Side-chain requirements of a minibinder against a PTS EIIA domain

The site addressed here posed a problem of mixed chemistry: methionine and leucine side chains that favor burial lay among carboxylates and polar loops that are costly to strip of water. The target was a PTS EIIA type-1 domain-containing protein from Lactobacillaceae, and the binder had 63 residues.

Target sequence: MMKLFQRKRTVTLAAPVNGMYVDLRKASETAITAGFAVEPMEGEIHAPIAGQITAVTAQTVTIAADFGCDYLVQIGDLTANLDDQVVNWQVAVGDAVSADVILANVSIDAIHAANQSALVTCGLIGKQAADFEISQTGLISQGNQLATLKIKA

Starting binder sequence: MEKVKAKVKEYYASGTSYSKEFEVTLEEAEKYIEHLKKRKSVNFEVYIKPEGDYPYYKVIIEN

Modelled complex:
């Protein structure tokens, strides 16, 4: 019998914004199954991974990436009902994005003045990762490779 | 580097406040404080509560 290995697919997620690392389990409620959050120091939010934008809501975008995997970028708590005065998406459904392109401008002060969370949460949705690892915590620079996921082919 | 808990409370002119907590080095907390000083119309308090015998201190910034 020929020896077959299941291919491991490695995906990295970049930090979407300068800020402070927050563990996903301490972040806003989310559909993300493997990911992280950042308490932003700046309102310019960048794509954590390359792909195609397949959904945009008031507070989220969905990026379809390699291996049939979808990734979510979520601004704050979805129950806050933030609007386009506060979350200004710079992308639309159908756009191809590279990692680190600008996705949104966010008015952090307006969110906090309303006693709402501005956490930027991102990660895998719709399936479970085979493995997940965070490379860095604390003060995070936008674009740093912050999370590594393993995906079953 | 040793991590400590830093609590940050932001106060807005409306009377609203917003609180958050981080596990960071003192250097990282200081960088965050410098960032907060640049935000207009925001007053904030930062409490550093290290474990063990390390110094505990409070910073108040009024803008």
């Amino acid at each position: 019998m020929m020896k077959l290995f299941q291919r491991k697919r490695t995906v990295t997620l970049a930090a979407p914004v300068n800020g402070m690392y927050v563990d996903l389990r301490k972040a806003s409620e989310t559909a993300i199954t493997a990911g992280f959050a950042v308490e932003p120091m700046e309102g310019e939010i960048h794509a954590p991974i390359a792909g195609q934008i397949t959904a945009v809501t008031a507070q989220t975008v969905t990026i379809a990436a390699d291996f049939g995997c979808d990734y979510l970028v979520q601004i704050g708590d979805l129950t806050a009902n933030l609007d386009d005065q506060v979350v200004n998406w710079q992308v639309a459904v159908g756009d191809a994005v590279s990692a680190d392109v600008i996705l949104a401008n966010v008015s952090i002060d307006a969110i906090h003045a309303a006693n709402q969370s501005a956490l930027v949460t991102c990660g895998l949705i719709g399936k479970q990762a085979a493995d997940f690892e965070i490379s860095q915590t604390g003060l995070i620079s936008q674009g740093n490779q912050l999370a590594t996921l393993k995906i079953k082919a | 580097m040793e991590k400590v808990k830093a609590k940050v409370k932001e106060y807005y002119a409306s009377g609203t406040s917003y609180s958050k907590e981080f596990e960071v080095t003192l250097e990282e907390a200081e960088k965050y404080i410098e960032h907060l000083k640049k935000r207009k119309s925001v007053n904030f308090e930062v409490y550093i509560k290290p474990e063990g015998d390390y110094p505990y201190y409070k910073v108040i910034i009024e803008n």

All structures and outcomes below were computational predictions, with no experimental check. Every mutation was made in the binder, on the best design so far, which was initially the starting design.

1. The first trial put tryptophan in place of Ser17, which grazed target Asn115, and tyrosine in place of Arg39, a loop residue salt-bridged to target Asp109. Once these mutations were made, the predicted interaction was undermined, and they were dropped. No reliable pose emerged, but tyrosine could not have kept the ion pair.

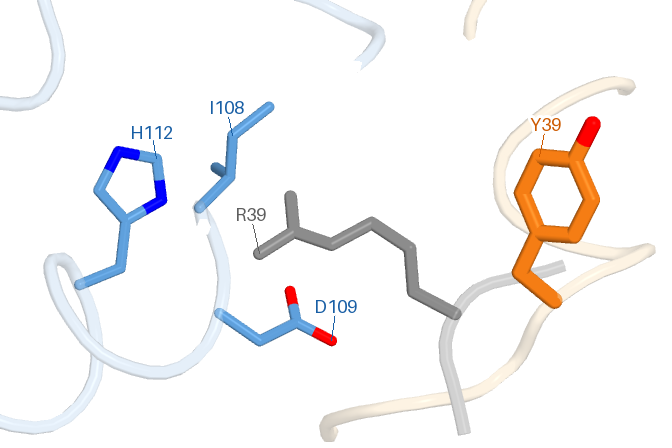
Tyrosine (orange) in place of Arg39 (gray), laid onto the earlier pose near target Ile108, Asp109 and His112 (blue). Only one of the repeated predictions is pictured each time, with dashes for its possible hydrogen bonds; some don't hold up in repeat predictions, and the text doesn't count them.

2. Phenylalanine replaced Tyr18, which lay against target His112, Asn115, Gln116 and Ser117. Prolines replaced Glu23, which brushed target Gly138, and Glu28, which contacted target Gly138 and Leu139 and hydrogen-bonded to the latter's backbone. In predicted binding, the variant was impaired. Its placement was uncertain; proline, lacking an amide hydrogen, may have disturbed the binder's second strand and its helix.

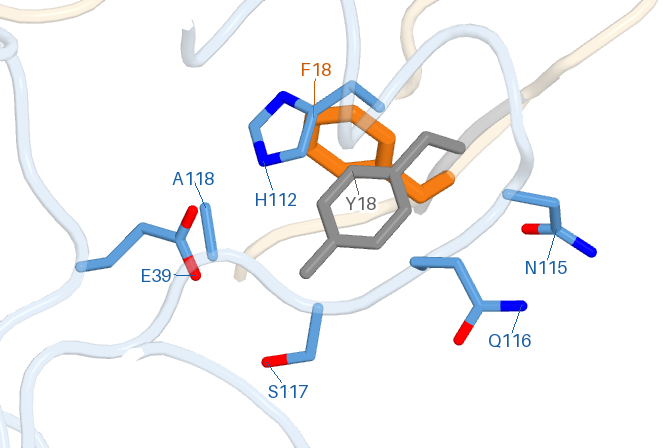
Phenylalanine in place of Tyr18, laid onto the earlier pose near target His112, Asn115, Gln116 and Ser117.

3. Isoleucine replaced Thr16, which hydrogen-bonded to the backbone of target Ala113; phenylalanine replaced Val24, which rested on target Met20; and asparagine replaced Glu28, beside target Leu139. These swaps left a weaker predicted binder, with no dependable pose. Isoleucine lacks threonine's hydroxyl, and the shorter asparagine may not have reached the target backbone.

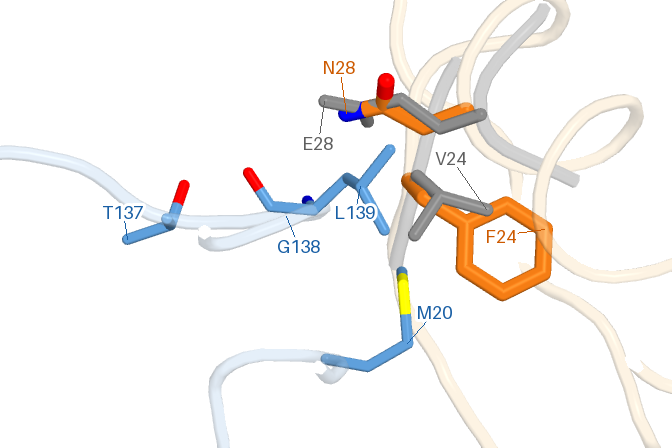
Asparagine in place of Glu28 and phenylalanine in place of Val24, with target Met20, Gly138 and Leu139.

4. Phenylalanine in place of Tyr18, the ring against target His112, was paired with alanine in place of Val42, a loop residue without steady target contact. Predicted binding went down, and the model could not settle the complex. The missing hydroxyl may have mattered in this setting, although an indirect effect of alanine was also possible.

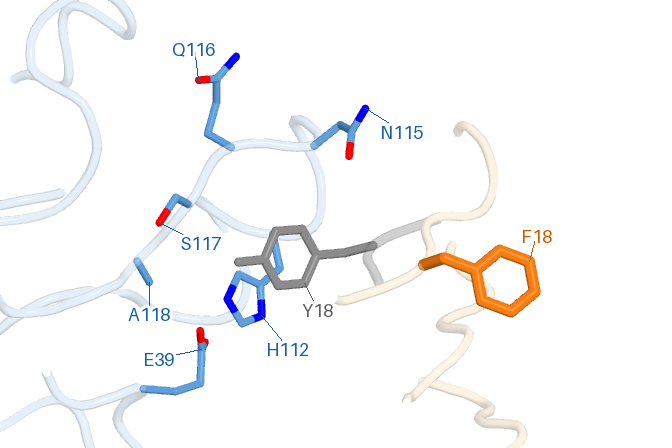
Phenylalanine in place of Tyr18, overlaid on the earlier pose beside target Glu39, His112 and Ser117.

5. Leucine took the place of Glu10, a first-strand residue hydrogen-bonded to target His112, and glutamine that of Glu28, beside target Gly138 and Leu139. The result was predicted to bind more loosely than the best design so far. No trustworthy pose was found, though leucine's side chain could not have retained the bond to histidine.

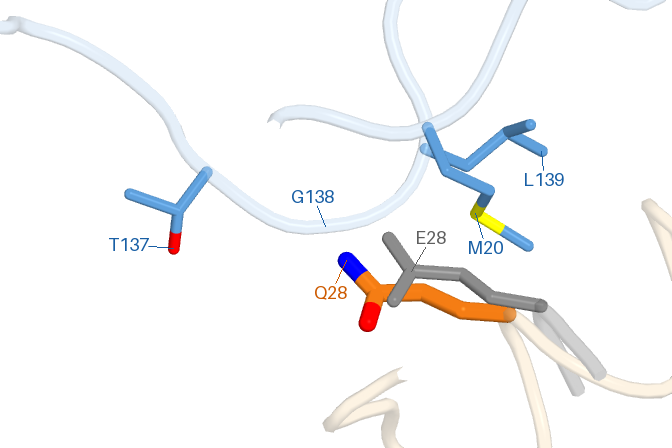
Glutamine in place of Glu28, with target Thr137, Gly138 and Leu139.

6. This trial placed alanine at Glu10, the partner of target His112, and glutamate at Tyr32, which covered target Met20 and Met41 from the helix. The binder ended up weaker in prediction, its position unresolved. Besides losing a hydrogen-bonding group, it may have suffered from a new charge facing the methionines.

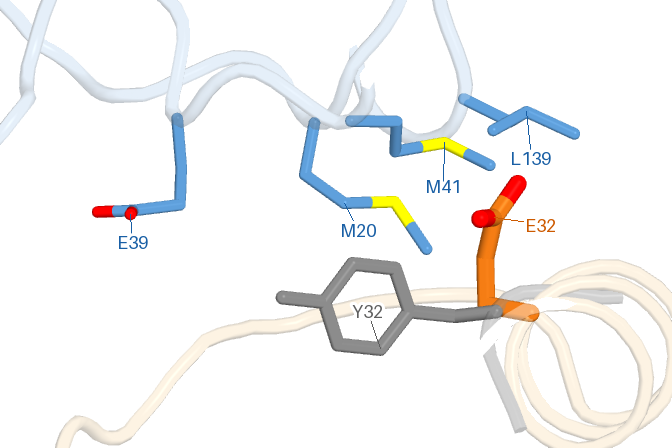
Glutamate in place of Tyr32, laid onto the earlier pose near target Met20, Glu39 and Met41.

7. Glycine replaced Ser17, at the fringe of target Asn115, and phenylalanine replaced Tyr32, over the two target methionines. With both made, the modelled interaction was weakened, and no clear pose remained. The earlier contacts did not explain this, since the ring was kept; glycine may have loosened the second strand.

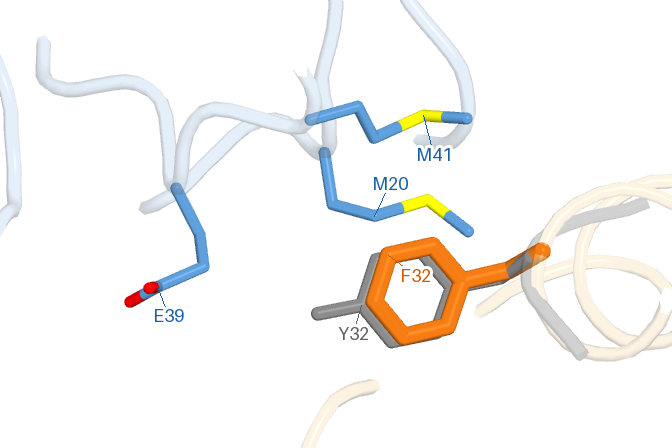
Phenylalanine in place of Tyr32, overlaid on the earlier pose with target Met20, Glu39 and Met41.

8. Glutamines replaced Glu10 and Glu28, hydrogen-bond partners of target His112 and Leu139 respectively, and arginine replaced Lys31, which also leaned on Leu139. Computed binding was impaired, and the docking was uncertain. Although conservative in shape, the mutations removed two negative charges, and an amide is generally a weaker acceptor than a carboxylate.

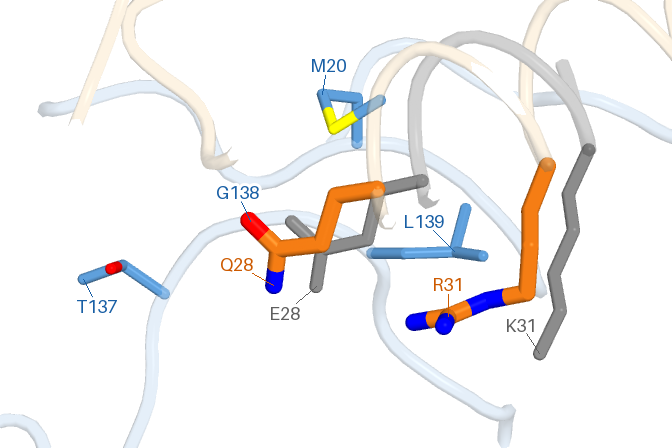
Glutamine in place of Glu28 and arginine in place of Lys31, near target Gly138 and Leu139.

9. Glutamine again replaced Glu10, beside target His112, while tryptophan and leucine replaced Glu28 and Lys31, both against target Leu139. The swaps gave a weaker expected binder, without a credible pose. Any added hydrophobic contact apparently failed to compensate for the polar groups surrendered.

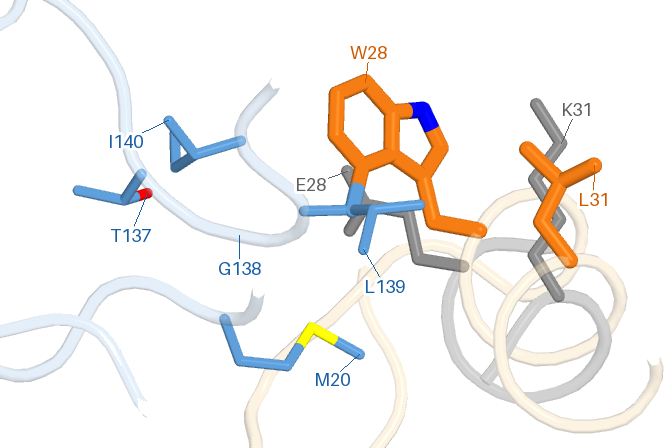
Tryptophan in place of Glu28 and leucine in place of Lys31, near target Gly138, Leu139 and Ile140.

10. Asparagines replaced Tyr18, against target His112 and the following loop, and Arg39, paired with target Asp109; tyrosine replaced Glu28, next to target Leu139. Predicted affinity fell, and the binder could not be placed reliably. Three separate anchors had changed together, so none could be singled out.

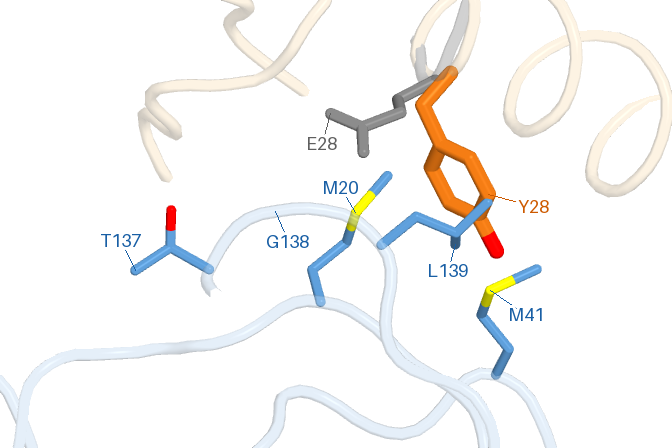
Tyrosine in place of Glu28, laid onto the earlier pose near target Met20, Gly138 and Leu139.

11. Glycine replaced Ser17, near target Asn115; arginine replaced His35, which lay on target Met41 and hydrogen-bonded to its backbone; and tyrosine replaced Arg39, the partner of target Asp109. This variant was modelled as a looser binder, and the starting design remained the best so far. Its pose was undetermined, but losing both the compact histidine and the salt bridge was a plausible cause.

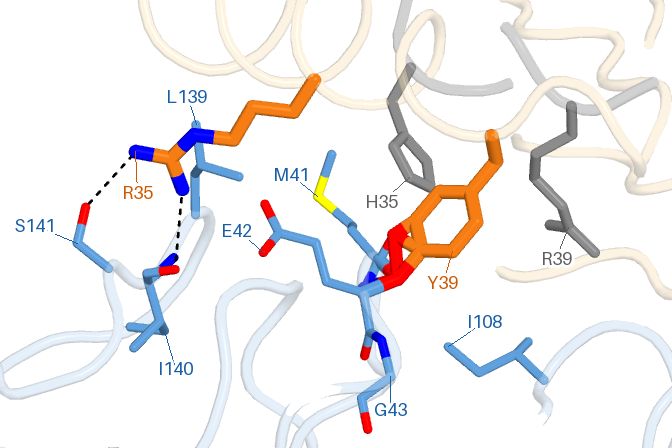
Tyrosine in place of Arg39 and arginine in place of His35, with target Met41, Glu42 and Ile108.

12. Arginine replaced Lys20, a second-strand residue salt-bridged to target Glu39, and valine replaced Tyr32, over target Met20 and Met41. The binder ended up stronger in prediction, and both mutations were carried forward. Arg20 kept the salt bridge, while Val32 only skimmed the methionines and target Leu139. Binder Glu10 gained packing on target His112 but approached the like-charged target Asp109, and binder Val24 lost target Met20. These mixed changes did not clearly explain the gain.

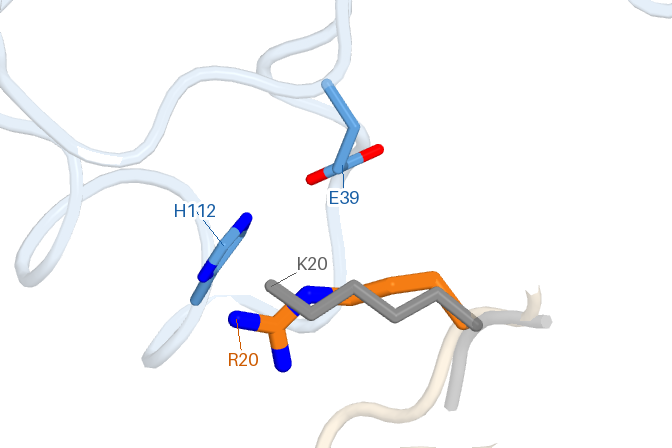
Arginine in place of Lys20, with target Glu39 and His112.

13. Leucine was put in place of Arg20, still paired with target Glu39, and glutamate in place of Tyr54, a loop residue with no steady target contact. Once these were made, the predicted interaction was greatly strengthened, and both were kept. Leu20 lay against target Glu39 and His112, binder Tyr18 gained a hydrogen bond to the backbone of target Ser117, and binder Glu10 no longer crowded target Asp109. Nonpolar packing may have been worth more than the salt bridge, although Glu54, still clear of the target, could have contributed indirectly.

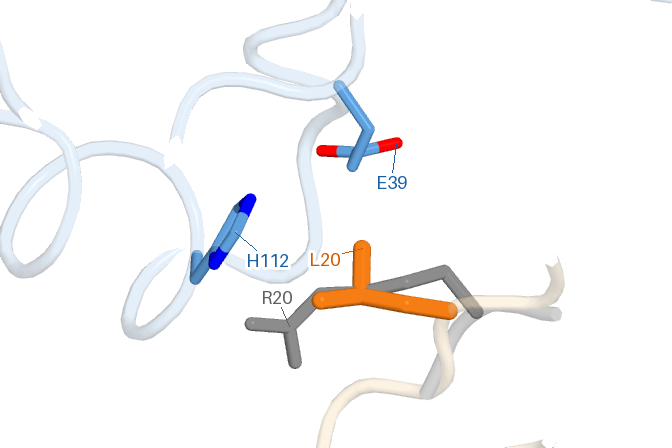
Leucine in place of Arg20, with target Glu39 and His112.

14. Tryptophan replaced Tyr18, now bonded to target Ser117; valine replaced Phe22, which rested on target Met20; and histidine replaced Arg39, opposite target Asp109. Predicted binding was severely impaired, and the variant was discarded. No convincing pose emerged. The indole may have fitted poorly, valine offered less surface, and the short, mostly neutral histidine was unlikely to sustain the ion pair.

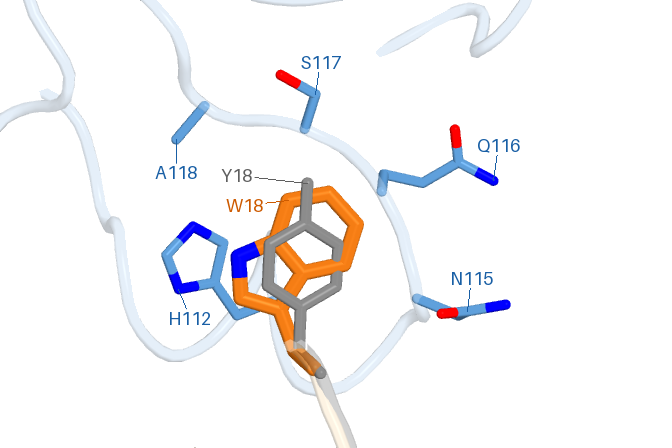
Tryptophan in place of Tyr18, laid onto the earlier pose near target His112, Asn115, Gln116 and Ser117.

15. Phenylalanine replaced Tyr18, which met target His112 and residues 115 to 117; tyrosine replaced Val32, only lightly against the target methionines; and asparagine replaced Ser41, a loop residue without steady contact. The swaps left a stronger predicted binder and were retained. The pose shifted, bringing Phe18 onto target Ser28, Ser117 and Leu119, and Asn41 onto target Ala113. Tyr32 covered both methionines and hydrogen-bonded to target Glu39, while binder Glu10 lost its bond to target His112 and neared that same carboxylate. Phenylalanine had accompanied losses in trials 2 and 4, so its value probably depended on the surrounding mutations and the new pose.

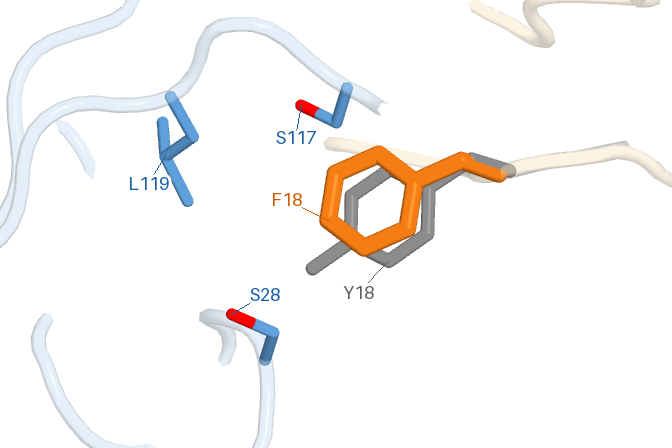
Phenylalanine in place of Tyr18, with the old binder laid onto the new pose, near target Ser28, Ser117 and Leu119.

16. Phenylalanine replaced Tyr12, a first-strand residue that now lay on target Asn115 and Gln116 and hydrogen-bonded to the backbone of target Ser117. Glutamate replaced Tyr57, which made no steady contact from the fourth strand. Predicted binding went down, and neither mutation was kept. Phe12 touched target His112, Asn115 and Gln116 without the hydrogen bond, and binder Phe18 lost target Ser28. New backbone bonds formed elsewhere but may not have offset the missing hydroxyl; Glu57 could also have affected the fold.

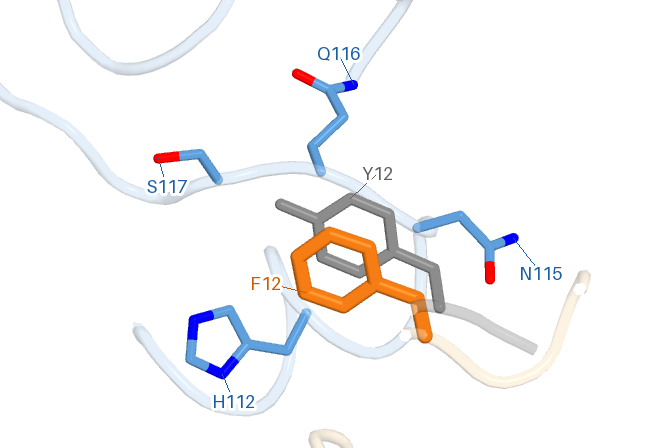
Phenylalanine in place of Tyr12, with target His112, Asn115, Gln116 and Ser117.

The best design overall came from trial 15. It differed from the start by Phe18, Leu20, Asn41 and Glu54, and was predicted to bind far better, through a confidently modelled interface.

Final binder sequence: MEKVKAKVKEYYASGTSFSLEFEVTLEEAEKYIEHLKKRKNVNFEVYIKPEGDEPYYKVIIEN

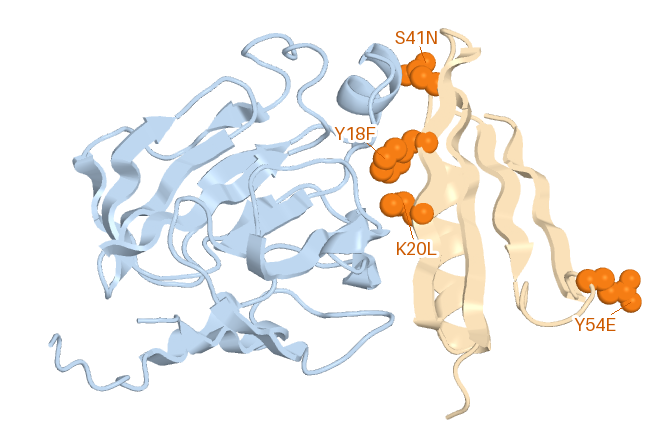
The final complex, with the target pale blue, the binder pale orange and side chains differing from the start as orange spheres.

Taken together, the predictions favored a nonpolar center on the binder's second strand: phenylalanine at 18 against target Leu119, leucine at 20 against target Val22, Glu39 and Leu119, and Phe22 and Val24 over target Met20. Binder Tyr32 covered both target methionines and bonded to target Glu39, although valine had been tolerated there.

Around this center, they favored polar side chains on the binder: Tyr12, Glu28 and His35 for the target backbone at Ser117, Leu139 and Met41 respectively, and Arg39 for target Asp109. Every variant that replaced one of these four was predicted to bind worse, so such changes appeared best avoided, as did proline in the contacting strand or helix and glycine at 17. Because mutations always came in combination, these preferences remained inferences.